Mutating a minibinder against a nuclear transport factor 2 family protein

The target was a nuclear transport factor 2 family protein from Gammaproteobacteria.

Target sequence: MYRIFLTLLLQFVVSINSQASTEVEVFEPIDKLFAAISNVKHQDMRATVTESFVLLEDGEVWTIEDLISVVSPSEYARTNFFSIINIETMNDIALVNYWNKANFDNKKSSEDVIWLESAVIKKVNGMWLILQMHSTRLEPNAVSENVVFTQQKI

Starting minibinder: ERRRRRREDEEEIEEAFEEALEDEEVRRLLEENFSPEEREELIAKFRRLLVRLFERFGLPKDDKEAVEPFKRALLKFLRRRR

The predicted pose of the binder on its target:
């Protein structure tokens, strides 16, 4: 009797861990990129992206070095929040659609900025890295009330 | 008060952008490669893009720290469009 129960418990645990690990792994470079931005860690930013990385935003093509050039110590504390729409993984490529909110706080004021973003994540030498990101800045009233933001893991 | 502070922060960053435009190489590239009308449009576009880029990542503690990143970005954008 305990062998059947142990076998069923083991199968359940393996199934749950497999799904959670895949979604965590695919989203991890996005989470790490924005944590690196908030902590002003330029090399950590480079470590989240492929060599050919581009951000498509505001009618321009930004490289990782373009982003790094404007990431410096700030009077505002920056914290990101995410709401994942969906993740689709196909071999070594993953498509991630998500809402991204940044809070900027300097103890006197607090402001939120929100984007709707998509990312292509590519598995390179066993690591998921961001190949491409597209971002659209939103007005606050353009965000559905159904969107639930979760604070990023730092 | 919050509106007043936001306006002041924007003015400081825009002053850094104006200082970056005074760079000799930036001025040279603008004058050598673009008509007066093209220059006005490019400058207005780059101001918006660079200010929004800082707003995305956070304003610097010292607005003078934005001058050098603005210069580098301006040179990169202008060289790309030459």
């Amino acid at each position: 009797m305990y062998r059947i129960f142990l076998t069923l418990l083991l199968q359940f645990v393996v199934s749950i861990n497999s799904q959670a690990s895949t979604e965590v792994e695919v989203f991890e470079p996005i989470d790490k990129l924005f944590a690196a931005i908030s902590n002003v860690k330029h090399q950590d930013m480079r470590a989240t992206v492929t060599e050919s990385f581009v951000l498509l935003e505001d009618g321009e093509v930004w490289t990782i070095e373009d982003l790094i050039s404007v990431v410096s110590p700030s009077e505002y504390a920056r914290t990101n929040f995410f709401s994942i729409i969906n993740i689709e993984t196909m071999n070594d490529i993953a498509l991630v659609n998500y809402w991204n909110k940044a809070n900027f706080d300097n103890k006197k004021s607090s402001e939120d900025v929100i984007w709707l973003e998509s990312a292509v994540i590519k598995k390179v030498n066993g690591m998921w890295l961001i190949l491409q990101m597209h971002s659209t800045r939103l007005e606050p009233n353009a965000v559905s009330e159904n969107v639930v933001f979760t604070q990023q893991k730092i | 008060e919050r509106r007043r502070r936001r306006r002041e922060d924007e003015e400081e960053i825009e002053e850094a952008f104006e200082e970056a435009l005074e760079d000799e190489e930036v001025r040279r590239l603008l004058e050598e490669n673009f008509s007066p009308e093209e220059r006005e449009e490019l400058i207005a576009k780059f101001r918006r893009l660079l200010v929004r880029l800082f707003e995305r990542f956070g304003l610097p503690k010292d607005d003078k720290e934005a001058v050098e990143p603005f210069k580098r970005a301006l040179l990169k954008f202008l060289r790309r469009r030459r």

All structures and binding outcomes described here were predicted by computation, and none was measured in an experiment.

Round 1. The mutations F54→L/E55→F, in helix 3 of the binder, gave a much lower predicted affinity than the starting design, which remained the template. F54 had rested against target V70, and E55 had formed a salt bridge with target R137. The variant could not be placed on the target with confidence. Leucine offers less nonpolar surface and phenylalanine cannot form an ion pair, so either change may have contributed.

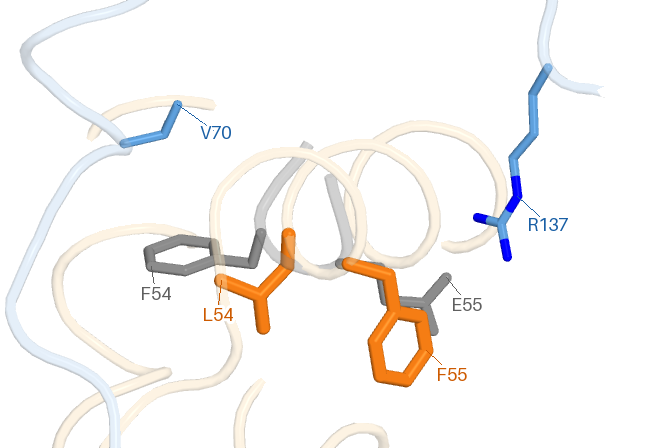
F54→L/E55→F beside target V70 and R137, with old side chains in gray, new ones in orange and target residues in blue. Throughout, dashed lines are the polar contacts of just the one model drawn; some don't hold up in repeat predictions, and the text doesn't count them.

Round 2. L42→V/A73→F was superior by the score and became the template. Position 42, in helix 3, made no lasting contact with the target as either residue. In helix 4, A73 had made none either, but F73 reached target W62, D66 and V70. Binder R52 and E55 also settled against target R137, while binder R81 lost its salt bridge to target E60. The ring plausibly helped by covering nonpolar surface, although it was not tested alone.

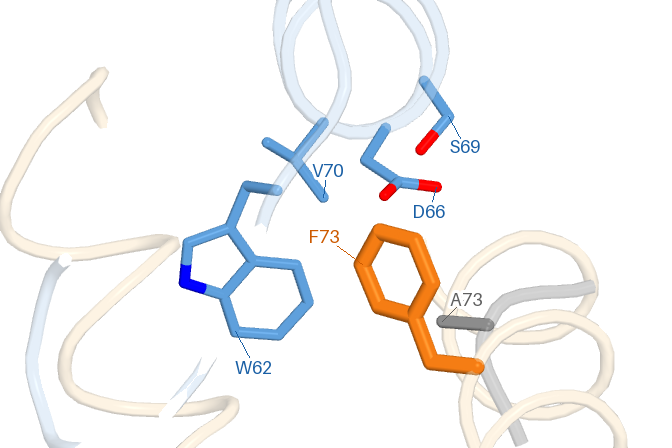
A73→F with target W62, D66, S69 and V70.

Round 3. Predicted affinity fell sharply with L59→S/R72→T, and the pair was dropped. In the binder's loop after helix 3, S59 preserved the backbone hydrogen bond to target S74 and lay against target Y76. In helix 4, R72 had only grazed target E65 and S69, and T72 had no regular contact. These small differences did not account for so large a loss.

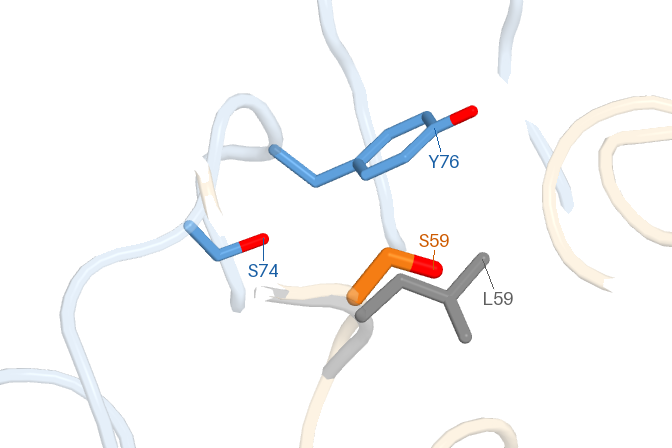
L59→S with target S74 and Y76.

Round 4. K76→H/R80→N, both in helix 4, was expected to reduce affinity greatly and was not kept. Binder K76 had formed a salt bridge with target D66, and binder R80 another with target E60. No reliable binding mode emerged for the variant. Histidine is mostly neutral and asparagine is uncharged, so these shorter residues were probably poor partners for the acidic surface.

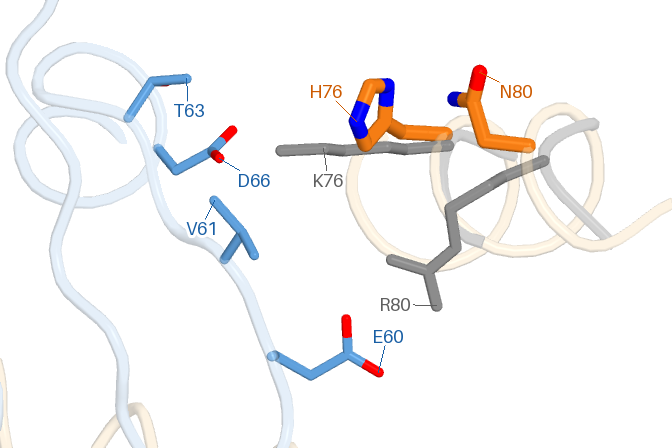
K76→H/R80→N, laid onto the template's pose, with target E60, V61, T63 and D66.

Round 5. The R56→L/F73→S variant was far inferior by the score, leaving the template unchanged. From helix 3, R56 had formed salt bridges with target E57 and E117, lain against target W115 and made a backbone hydrogen bond to target R78. Leucine could not supply the charge, and serine removed the ring that had touched target W62, D66 and V70. The variant's position was uncertain, and the two effects could not be separated.

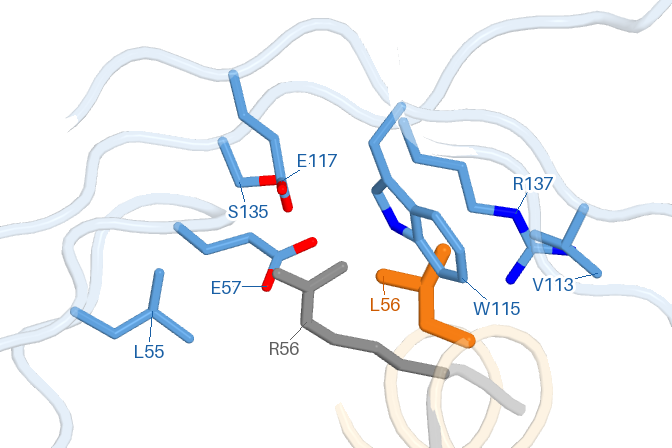
R56→L, laid onto the template's pose, among target residues including E57, W115 and E117.

Round 6. With R6→I/R56→L, predicted affinity was again much lower, and the mutations were discarded. R6, in helix 1, had packed against target E111 and formed a salt bridge with it. Both mutations thus replaced an arginine paired with glutamate by a hydrocarbon side chain, and no dependable complex was predicted. The repeated loss cast suspicion on L56 without isolating it.

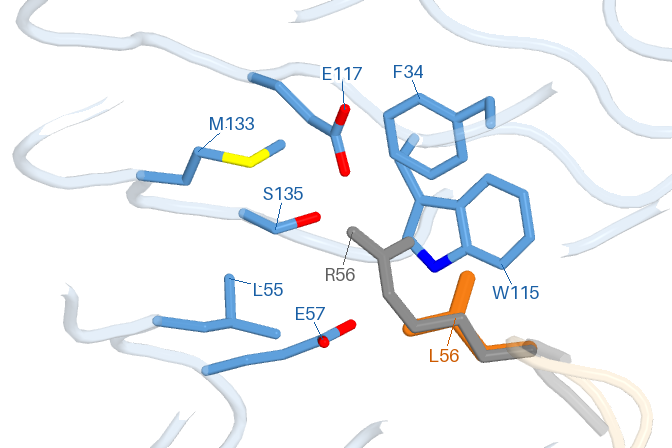
R56→L, superimposed on the template's pose, near target F34, E57, W115 and E117.

Round 7. R52→F/L53→N, in helix 3, was rejected as far inferior by the score. R52 had formed a salt bridge with target D58 while lying against the like-charged target R137, and L53 had packed on target W62 and V70. The variant had no well-defined placement. A likely reason was that the mutations put a nonpolar ring beside an acid and a polar amide on a hydrophobic patch.

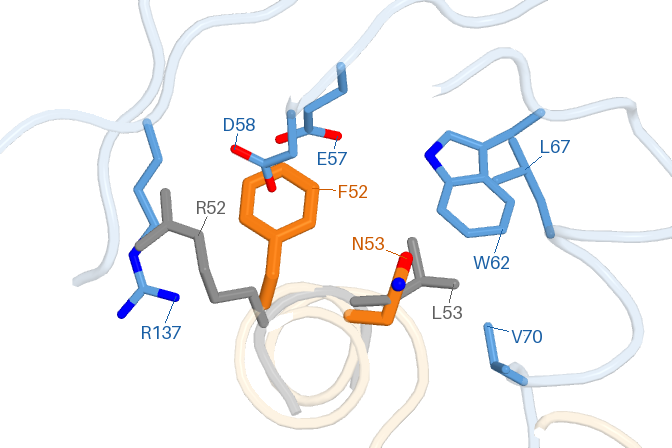
R52→F/L53→N, laid onto the template's pose, with target D58, W62, V70 and R137.

Round 8. A large drop in predicted affinity followed F54→D/F73→N, so the template stood. Both phenylalanines had touched target V70, and F73 had also met target W62 and D66. The variant could not be positioned reliably. Aspartate and asparagine are costly to strip of water and offer little to a valine, which may explain the result.

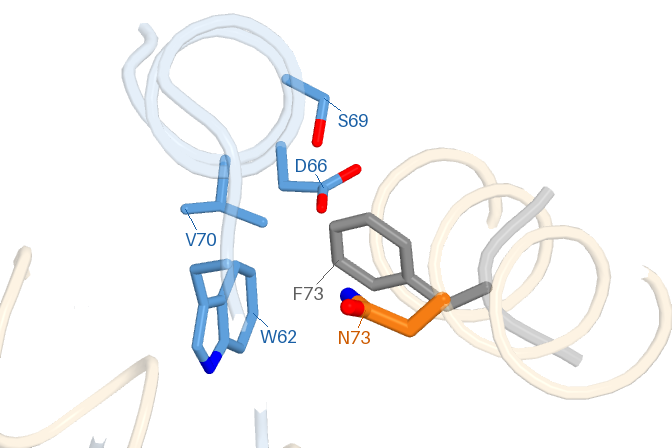
F73→N with target W62, D66, S69 and V70.

Round 9. K61→D/E65→V was expected to enhance affinity and was adopted as the template. In the loop, D61 retained the lysine's backbone-to-backbone hydrogen bond with target P73 and its packing on target S74. It added a hydrogen bond to the backbone of target E75, despite approaching that residue's negative charge. Binder position 65, in helix 4, only brushed the target before and after. Elsewhere, binder D9 packed on target Y76 and binder R72 hydrogen-bonded to target T63, while binder F73 lost its packing on target D66 and V70. Closer loop pairing may have helped, but neither mutation was examined separately.

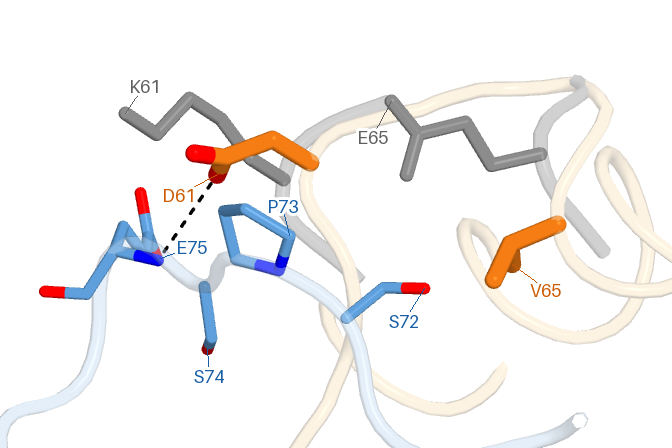
K61→D/E65→V with target S72, P73, S74 and E75.

Round 10. F54→W/R56→Y made predicted affinity much lower and was set aside. The larger W54 scarcely reached target V70, on which F54 had packed. Y56 lay against target F34, W115 and E117, hydrogen-bonded to E117 and retained the backbone bond to target R78. However, the arginine's salt bridges with target E57 and E117 were gone, as was its hydrogen bond to target S135. The D9 and R72 contacts gained in round 9 also disappeared. Aromatic packing apparently did not make up for these losses.

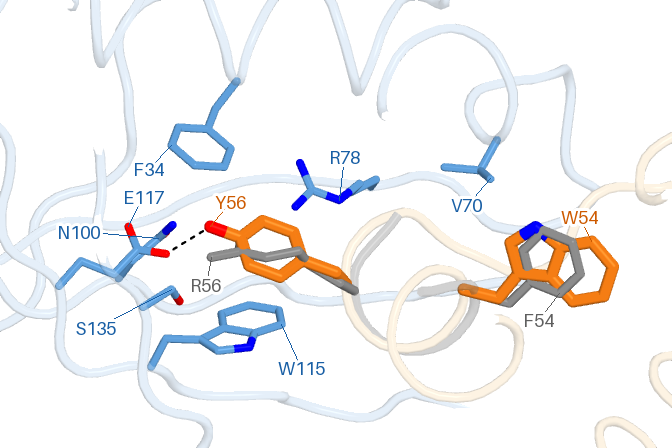
F54→W/R56→Y among target residues including F34, V70, W115 and E117.

Round 11. By the score, P60→L/K76→L was far inferior, and it went no further. Binder P60, in the loop, had lightly touched target S72, P73 and S74. Binder K76 had bonded to the backbone of target V61 and paired with target D66, which a leucine side chain cannot do. Removing the proline may also have loosened the loop. No convincing complex was obtained to distinguish these explanations.

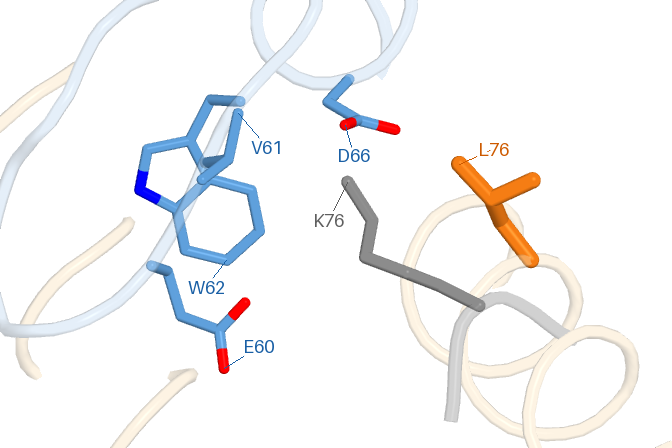
K76→L, laid onto the template's pose, with target E60, V61, W62 and D66.

Round 12. R56→K/R72→W was expected to reduce affinity substantially, and the template was retained. By then R72 hydrogen-bonded to target T63, packed on target E65 and D66, and formed a salt bridge with D66, an ion pair that tryptophan could not reproduce. K56 kept a positive charge but lacked the broad guanidinium group with which arginine had engaged target E57, E117 and S135. The variant's placement was unreliable, and either mutation could have been responsible.

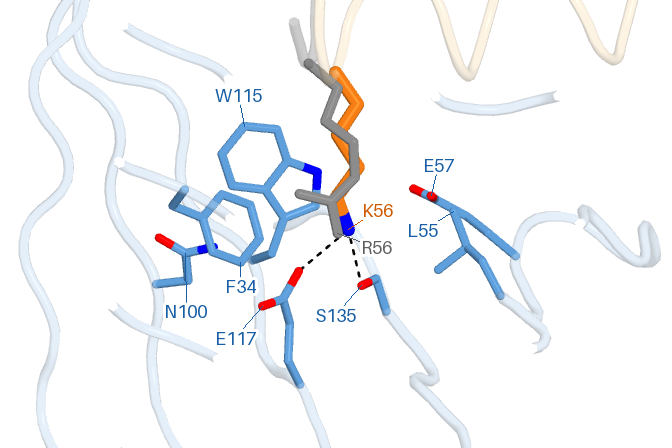
R56→K among target residues including E57, W115, E117 and S135.

Round 13. Predicted affinity was far lower for P69→L/R80→I, both in helix 4, and neither was carried forward. Binder P69 had packed on target S69 and V70, whereas L69 packed only on V70. I80 made no persistent contact, forfeiting the salt bridge to target E60. Binder R52 and E55 also stopped packing on target R137, and binder R72 lost its bond to target T63. The missing ion pair was a plausible cause, consistent with round 4.

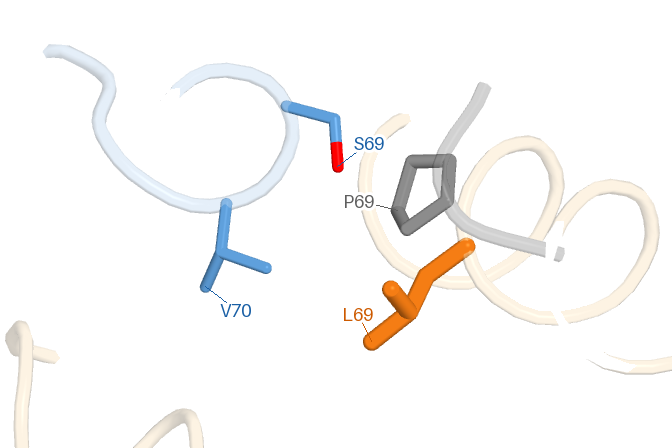
P69→L with target S69 and V70.

Round 14. P69→A/F77→M gave a higher predicted affinity and became the template. A69 barely met target V70, and binder position 77, also in helix 4, had no stable contact as either residue. Binder V65 now packed on target V70, and binder D61 no longer lay close to the charge of target E75. Against this, binder R56 lost its packing on target E57, and binder R72 its bond to target T63. Alanine suits a helix better than proline and may have let helix 4 settle differently, but the contacts gave no clear explanation.

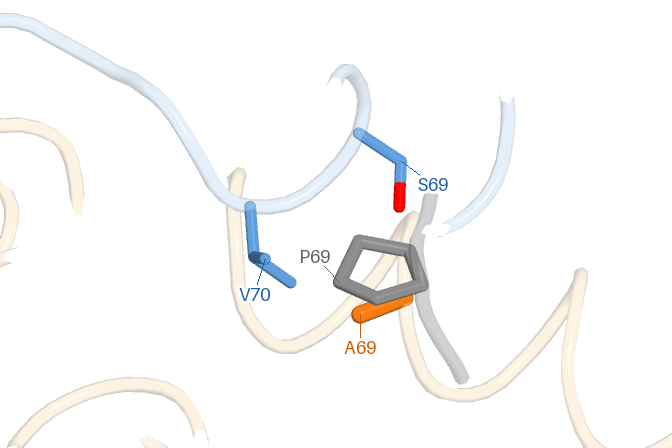
P69→A with target S69 and V70.

Round 15. R52→H/L59→G proved far inferior by the score and was abandoned. H52 hydrogen-bonded to target E57 and touched target E57 and D58, but lacked the salt bridge to D58 and the packing on target R137. G59 kept the backbone bond to target S74 but had no side chain to lay against target Y76. Binder D9 also lost its packing on Y76, and binder K45 and L49 their contacts with target E60. The interface appeared to have loosened at both sites.

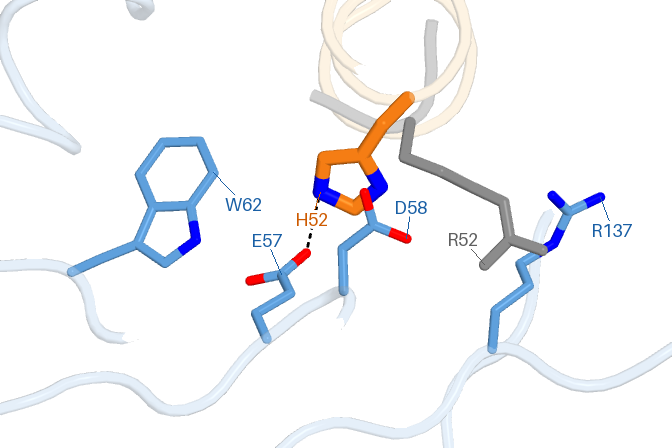
R52→H with target E57, D58, W62 and R137.

Round 16. L49→I/R52→H was expected to reduce affinity markedly, so the template did not change. In helix 3, I49 preserved the leucine's packing on target E60 and W62 and added target D58. H52 offered D58 a hydrogen bond in place of a salt bridge. Binder F73 gained packing on target W62 and D66, but the contacts of binder K45, L59 and D61 with target E60, Y76 and P73, respectively, were weakened or lost. Both H52 variants had lost the ion pairs at positions 45 and 52, suggesting that arginine mattered even beside target R137.

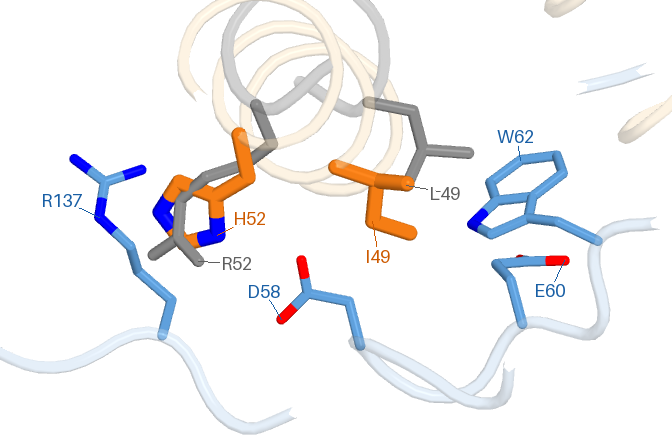
L49→I/R52→H with target D58, E60, W62 and R137.

The best design overall was the template from round 14, carrying L42→V/K61→D/E65→V/P69→A/A73→F/F77→M. Its predicted affinity was much higher than that of the starting design, and its interface was modelled with confidence.

Final minibinder: ERRRRRREDEEEIEEAFEEALEDEEVRRLLEENFSPEEREEVIAKFRRLLVRLFERFGLPDDDKVAVEAFKRFLLKMLRRRR

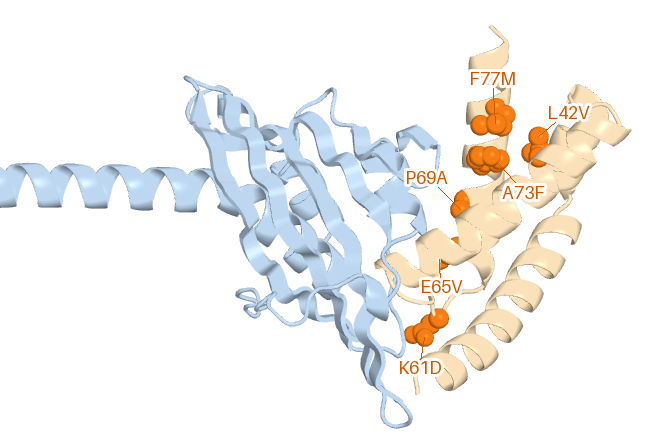
The whole final complex, with the target in pale blue, the binder in pale orange and the side chains that differ from the start as orange spheres.

The predictions favored long, positively charged side chains facing the target's acids. Binder R56 engaged target E57 and E117, R52 met target D58, K45 and R80 met target E60, R72 and K76 met target D66, and R6 met target E111. In the opposite sense, binder E55 paired with target R137.

They also favored a nonpolar center, with binder L49 and L53 on target W62, and L53, F54 and V65 on target V70. Binder F57, which was never mutated, lay against target I37, L67, V70 and V71. Binder F73 arrived with a predicted gain, although it had no steady contact in the final model. At the edge, binder L59 and D61 hydrogen-bonded along the target loop from P73 to E75, while D9 and L59 packed on target Y76.

Because mutations always came in pairs, individual preferences remained inferences. The predictions argued against replacing R52, R56, K76 or R80 with neutral residues, and against putting polar residues at binder positions 53, 54 and 73. Even lysine at 56, or leucine or tryptophan at 54, appeared only in much poorer variants. The favored designs left the charged and hydrophobic anchors of helix 3 intact and varied the positions around them.